# Mutating a minibinder against a bacterial PhnB-like protein

The target is a bacterial PhnB-like domain-containing protein.

Target sequence: MSLSTTTHLNFPGTAREALTYYQSVFGGDVQITTYGELGMPPEAPDAGKVVFARLESDNGFRVMAYDIPGRDEPFTGTAGRQNGMTTTDQPFFLSVRAESLDEATEYWDRLSDGATIVEPLAASAWSAGFGMLTDRFGVTWSIDVATS

Starting binder: GNLFAEFVKGLSRDEFYEWAREEAQDFMRRLRERQKEASPEGAESGSGRFYSDEELEEIYDLLKSRLMDAYEYYKRQ

Predicted complex (target, then binder):
């Protein structure tokens, strides 16, 4: 039982939709708790929003999230690529490694619905597969293929 | 203007924290009960998806923290 880490994502009222979507892409069990379930009155603007959500699968995929009270402005993401280098003012993105290009393509196709493509998923001389996108919730992902 | 914002503005930070603690405790009671009722035989093979005591404590602390974030927001409205 050593140190572990888990990514916490922030959303503007879309955490339920986002984690349900990630569940459809990566699998796992999702738990969602709303502000209303913790006593916020149902007429309050944030009562239906997510105070805590967790998605976790047996394969090690794990994220947590919540909705920022009062925020309605979408996150758009700011990642790009130039000359093979990632350009961004955000100090993180999420990375997923697949065992094959076929598997990576399956995740990619499902994750790219409504996304901005930062680098199209493709094999190269130095990689069995790499792609980068910002999804419709403003979260930036890379998907790569493990090399043997 | 909403009634929850007025509720929050009528409380000190410590008073709201006590409310938040009580609500989170009640939720944790319900979560533990749901976990006991949702214990299917196939999911109990030692690596099931129920929360350990350590995970339940983490969830409890996070719920309190997230309610205090809401307090800070509504206090300023």
């Amino acid at each position: 039982m050593s140190l572990s880490t888990t990514t916490h994502l922030n959303f503007p009222g879309t955490a339920r939709e986002a984690l349900t979507y990630y569940q459809s892409v990566f699998g796992g069990d999702v738990q969602i708790t709303t502000y209303g379930e913790l006593g916020m009155p149902p007429e309050a603007p944030d009562a239906g929003k997510v105070v805590f959500a967790r998605l976790e699968s047996d394969n090690g995929f794990r994220v947590m999230a919540y909705d920022i009270p009062g925020r309605d402005e979408p996150f758009t993401g700011t990642a790009g690529r130039q000359n093979g280098m990632t350009t961004t003012d955000q100090p993180f993105f999420l990375s997923v490694r697949a065992e094959s290009l076929d598997e990576a393509t399956e995740y990619w196709d499902r994750l790219s619905d409504g996304a901005t493509i930062v680098e199209p998923l493709a094999a190269s001389a130095w990689s069995a597969g790499f792609g980068m996108l910002t999804d419709r919730f403003g979260v930036t992902w890379s998907i790569d293929v493990a090399t043997s | 203007g909403n009634l929850f914002a007025e509720f929050v503005k009528g409380l000190s930070r410590d008073e709201f924290y006590e409310w938040a603690r009580e609500e989170a405790q009640d939720f944790m009671r319900r979560l533990r009960e749901r976990q006991k009722e949702a214990s299917p035989e196939g999911a109990e093979s030692g690596s099931g998806r129920f929360y350990s005591d350590e995970e339940l404590e983490e969830i409890y602390d996070l719920l309190k923290s997230r309610l205090m974030d809401a307090y800070e927001y509504y206090k300023r409205q």

All structures and binding effects here are predicted by computation, and none has been measured in a lab.

## Binder helices 2 and 3

The first mutant is F27W, in binder helix 2. The starting design has no reliable placement on the target, so Phe27 has no contacts to assign. With tryptophan it is a poorer predicted binder. The pose remains uncertain, which leaves no structural explanation.

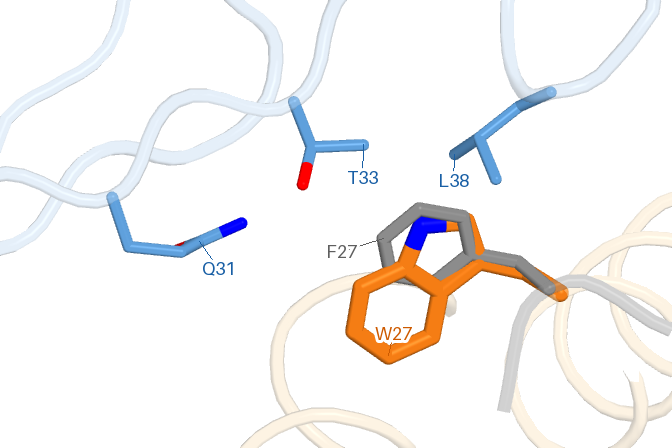
F27W near target Gln31, Thr33 and Leu38, with the old side chain gray, the new one orange and target residues blue. The close-ups each come from a single predicted structure, whose polar contacts are dashed; a bond that most other predictions lack is treated as absent in the text.

R66N changes helix 3 of the starting design, where Arg66 likewise has no defined partners. The modelled interaction gets stronger, and this mutant becomes the baseline. The binder now settles into a pose, with Asn66 hydrogen bonding to the backbone of target Val51 and packing against that valine and target Tyr66. A short amide can probably reach this backbone where a long, charged arginine fits badly.

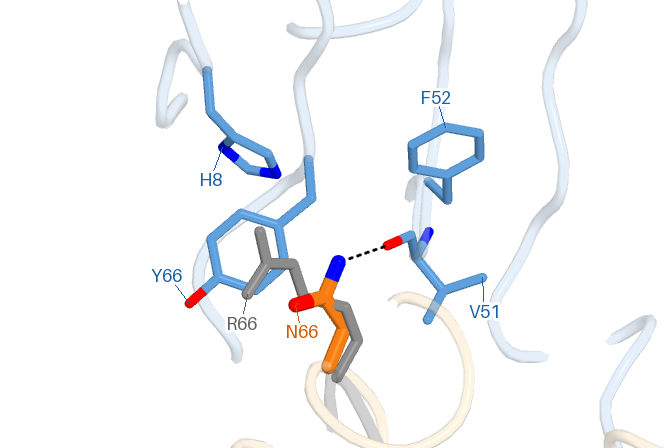
R66N with target His8, Val51, Phe52 and Tyr66.

N66I swaps that amide, with its bond to target Val51, for a branched hydrocarbon. This is a much poorer predicted binder, and the pose is no longer trustworthy. Isoleucine is similar in size but has no side-chain hydrogen bonding, suggesting that polarity matters here.

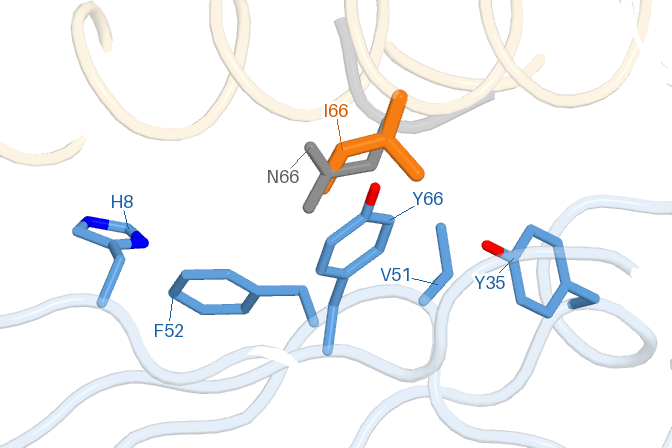
N66I with target His8, Tyr35, Val51, Phe52 and Tyr66.

Binder Asp69 hydrogen bonds to target Tyr66 and lies against it and target Pro69. With D69N, the modelled interaction weakens and the placement becomes uncertain. The shape is nearly unchanged, so the carboxylate may matter as a stronger acceptor for the tyrosine hydroxyl.

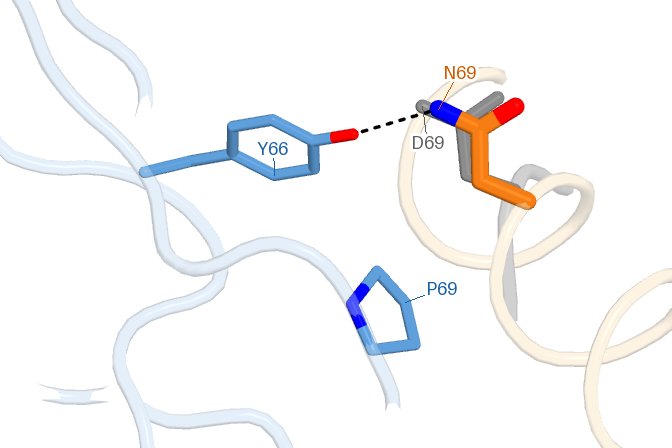
D69N with target Tyr66 and Pro69.

F27L removes a ring that, in the baseline, rests on target Thr33 and Leu38. The result is a poorer predicted binder without a dependable pose. Leucine may cover this surface too thinly, though the tryptophan mutant argues against simply adding bulk.

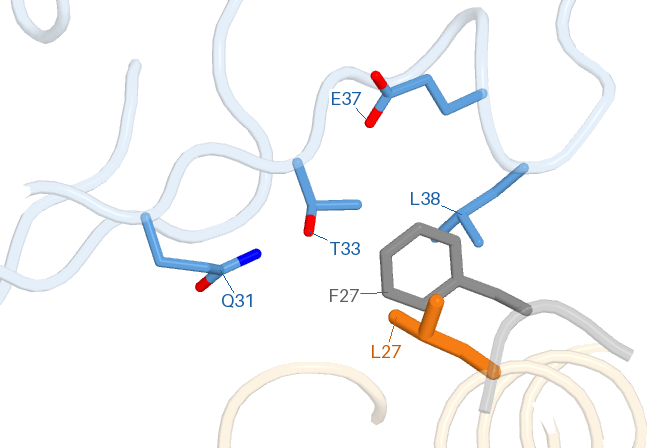
F27L with target Gln31, Thr33, Glu37 and Leu38.

Toward the end of helix 3, Y73D replaces a tyrosine lying on target Pro69 and Gly70. The modelled interaction gets weaker, and no clear pose remains. Aromatic rings stack well on proline and exposed backbone, a job that a small acid probably cannot do.

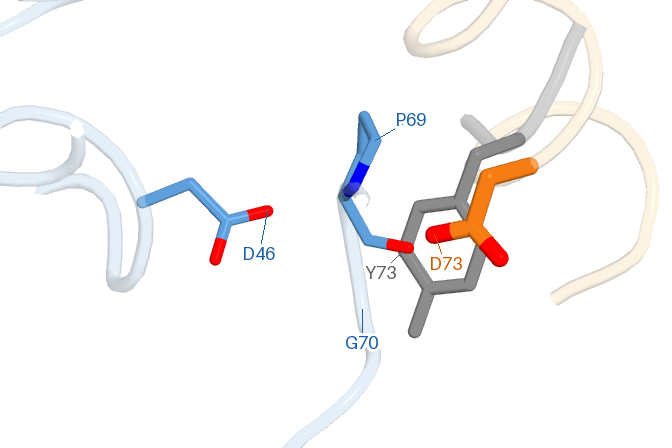
Y73D with target Asp46, Pro69 and Gly70.

L63Y and A70L come together. Binder Leu63 contacts target Thr33, Leu38 and Phe52, while binder Ala70 touches target Tyr35 and Pro69. The double mutant is a poorer predicted binder and cannot be placed reliably. Both side chains grow, so crowding is plausible, but either mutation could be responsible.

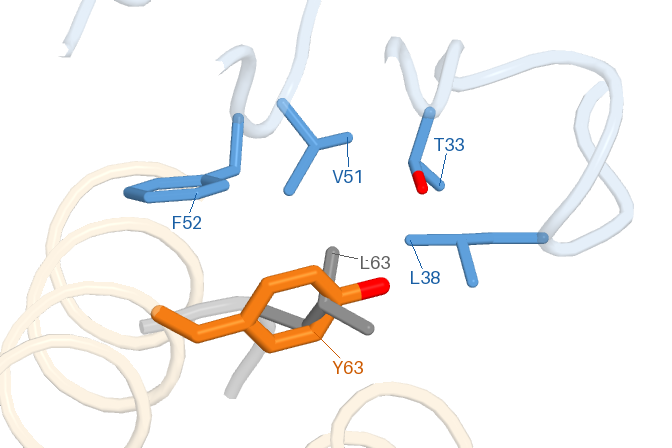
L63Y with target Thr33, Leu38, Val51 and Phe52.

F27Y adds a hydroxyl to the ring on target Thr33 and Leu38. The modelled interaction gets much stronger, making this the new baseline. Tyr27 keeps that packing, also touches target Glu37, and hydrogen bonds to Thr33. Elsewhere, binder Tyr51 gains a hydrogen bond to target Asp29, and binder Ile59 meets target Arg54. Tyrosine seems to combine the right ring size with a well-placed polar tip, which neither leucine nor tryptophan offers.

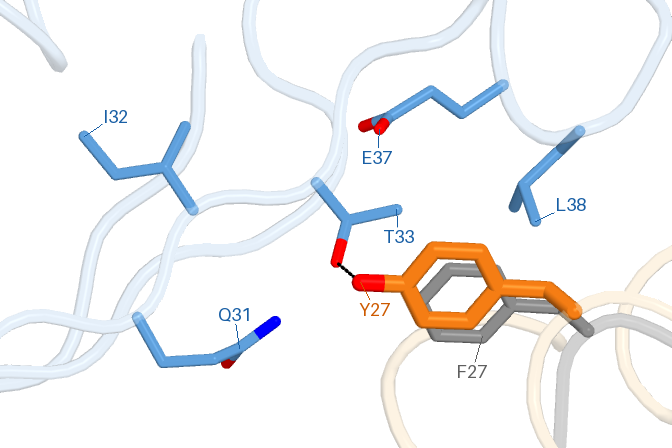
F27Y with target Gln31, Ile32, Thr33, Glu37 and Leu38.

## Helix 3 beside target Pro69

D69W puts an indole in place of the acid that bonds to target Tyr66 and touches Pro69. The mutant is a far poorer predicted binder, with no settled pose. It gives up the carboxylate and likely overfills the site too.

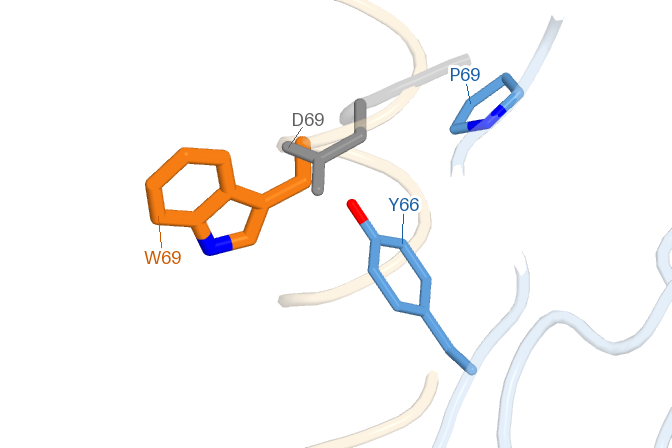
D69W with target Tyr66 and Pro69.

A70G deletes the methyl group nestled against target Tyr35 and Pro69. The modelled interaction weakens sharply and the pose becomes doubtful. Glycine removes packing and tends to destabilize helices, and either effect could explain this.

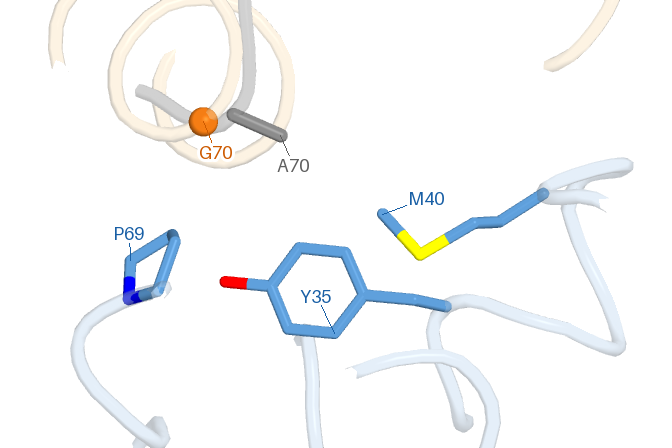
A70G with target Tyr35, Met40 and Pro69.

D69Y offers a phenol instead of the aspartate paired with target Tyr66. This makes a much poorer predicted binder, again without reliable placement. Since asparagine, tryptophan and tyrosine all fall short, the site appears to prefer a side chain that is both small and acidic.

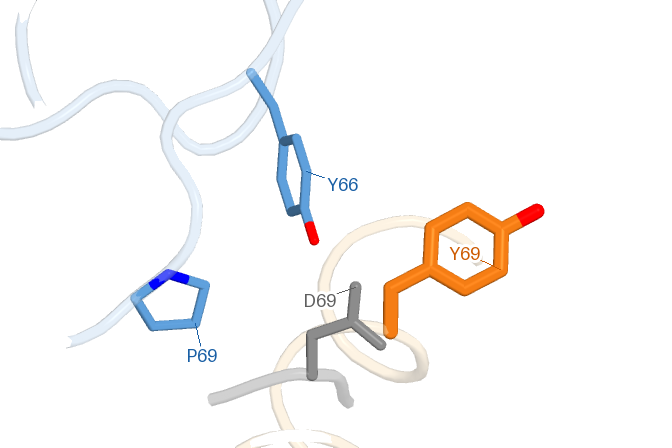
D69Y with target Tyr66 and Pro69.

## Helix 1 and the surface around target Leu38

In helix 1, L3F enlarges a leucine that only grazes target Glu43. The modelled interaction is essentially unchanged, so the baseline stays. Phe3 is just as peripheral, and a new hydrogen bond from binder Tyr27 to target Gln31 brings no evident benefit.

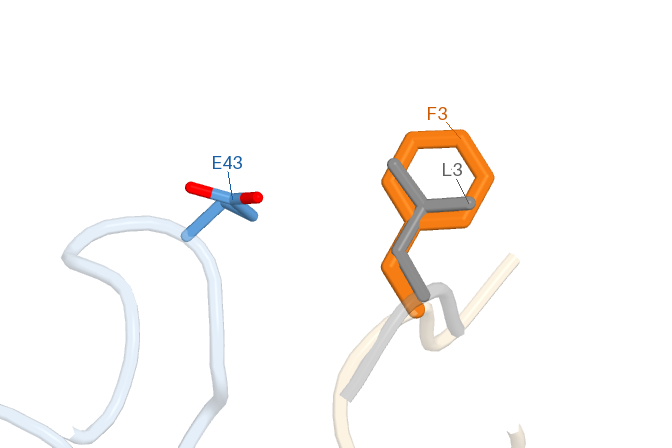
L3F with target Glu43.

L67M alters a helix 3 leucine packed against target Tyr35 and Leu38. It is a better predicted binder and is carried forward. Met67 keeps both contacts and also reaches target Val51, probably because its unbranched, flexible chain follows the hydrophobic surface more closely. Binder Tyr27 gains a hydrogen bond to target Gln31, while binder Glu58 loses its salt bridge to target Arg62, and binder Asn66 loses a hydrogen bond to target His8.

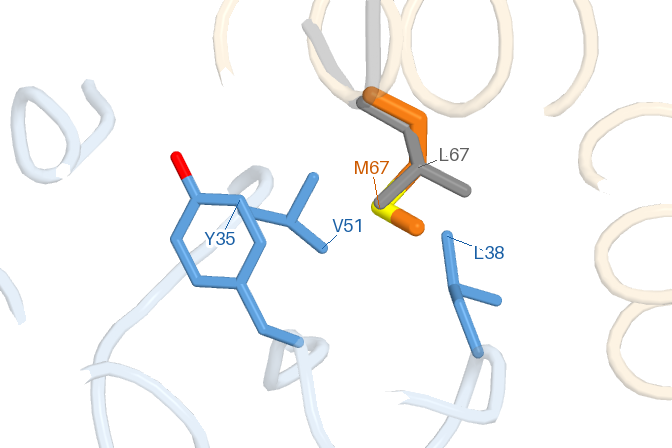
L67M with target Tyr35, Leu38 and Val51.

The next mutant pairs E23Q with L62N. Binder Glu23 lies against target Leu38, and binder Leu62 against target Phe52 and Met64. Together the mutations strengthen the modelled interaction, and both join the baseline. Gln23 still touches Leu38, Asn62 keeps only Phe52, and the salt bridge from binder Glu58 to target Arg62 returns. Removing a charge beside a leucine could help, as could the restored bridge, but neither mutation is tested alone.

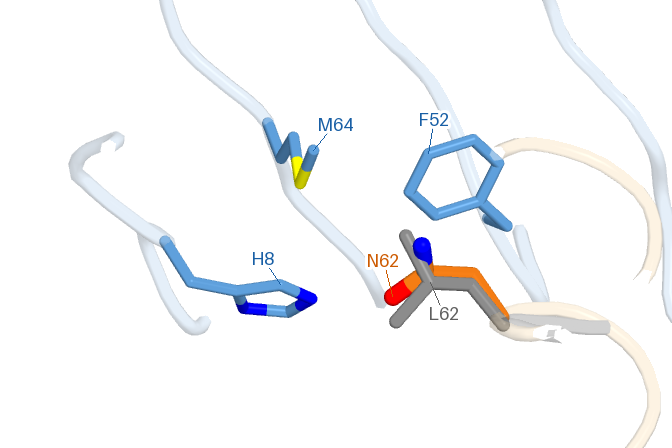
L62N with target His8, Phe52 and Met64.

## The interface edges near target Met40 and Arg54

F4Y is combined with E55D. Binder Phe4 covers target Met40 and Pro41, and binder Glu55 forms a salt bridge with target Arg54 while sitting near the like-charged target Glu56. The mutant is about as good a predicted binder as the baseline, which is retained. Both new residues keep the old contacts, as conservative swaps often do. Binder Arg49 moves away from target Asp29 and Arg54, and binder Tyr74 stops touching target Pro45, with little net effect.

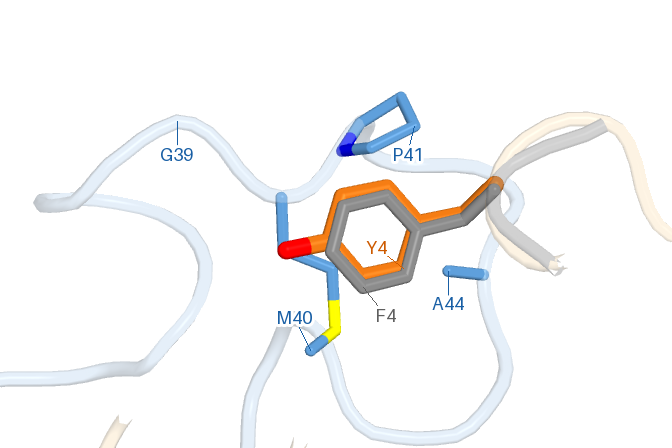
F4Y with target Gly39, Met40, Pro41 and Ala44.

R30Q and E55Y replace the binder arginine that hydrogen bonds to the backbone of target Glu37 and the glutamate paired with target Arg54. The modelled interaction holds roughly level, and neither is kept. Gln30 has no persistent partner, and Tyr55 touches Arg54 without a salt bridge. The bridge from binder Glu58 to target Arg62 also goes, as does the packing of binder Tyr51 on target Gln31. These losses may be offset by less repulsion, since position 55 no longer brings an acid near target Glu56 and binder Arg49 no longer crowds Arg54.

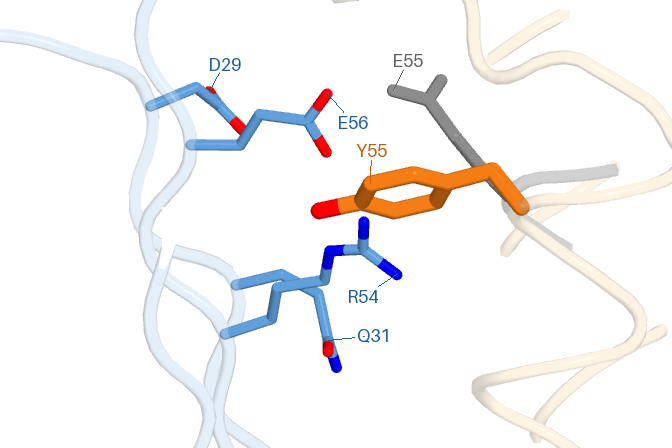
E55Y with target Asp29, Gln31, Arg54 and Glu56.

S47T changes a binder loop serine with no lasting target contact. It is neither a better nor a poorer predicted binder, and is set aside. Thr47 also stays clear of the target. Binder Arg49 loses both its packing on target Asp29 and its unfavorable closeness to Arg54, which may cancel out.

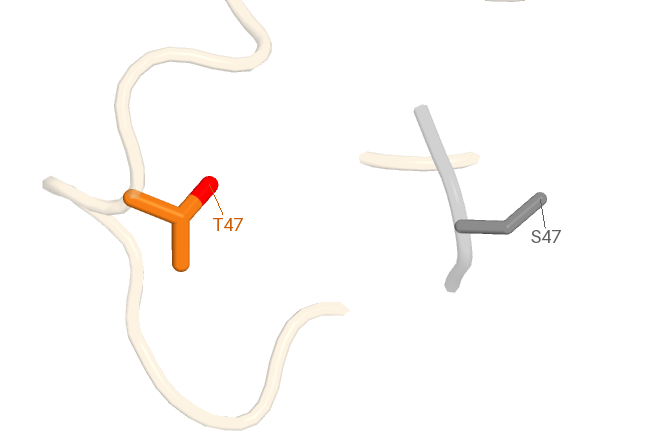
S47T, with the old binder laid onto the new pose and no target residue close enough to draw.

E55D on its own shortens the acid beside target Arg54 and Glu56. The modelled interaction stays about the same, so the baseline stands. Asp55 preserves both the salt bridge and the nearby like charge, suggesting that length matters little here.

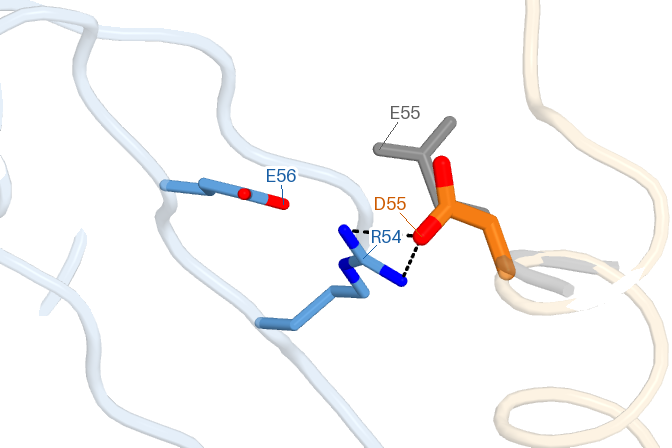
E55D with target Arg54 and Glu56.

## What the target wants from a binder

The best design carries E23Q, F27Y, L62N, R66N and L67M. It is a far better predicted binder than the start, and its interface is modelled with confidence.

Final binder: GNLFAEFVKGLSRDEFYEWAREQAQDYMRRLRERQKEASPEGAESGSGRFYSDEELEEIYDNLKSNMMDAYEYYKRQ

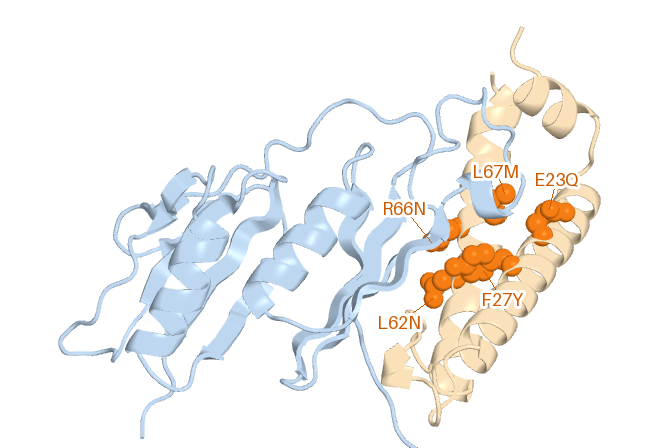
The final complex, with the target pale blue, the binder pale orange and side chains that differ from the start as orange spheres.

The predictions favor an interface built on binder helix 3 and supported by Tyr27 in helix 2, whose ring and hydroxyl both engage target Thr33. Position 66 suits a short amide that bonds to the backbone of target Val51, and position 69 a small acid for target Tyr66. Around these, they favor flexible methionine at 67 against target Tyr35, Leu38 and Val51, alanine at 70, and an aromatic ring at 73 over target Pro69 and Gly70. Binder Leu63 is worth keeping, while Gln23 and Asn62 are supported only as a pair.

Avoid arginine or isoleucine at 66, an amide or large ring at 69, glycine at 70, aspartate at 73, leucine or tryptophan at 27, and enlarging 63 and 70 together. Binder positions 3, 4, 30, 47 and 55 tolerate the mutations tried, but show no clear predicted gain.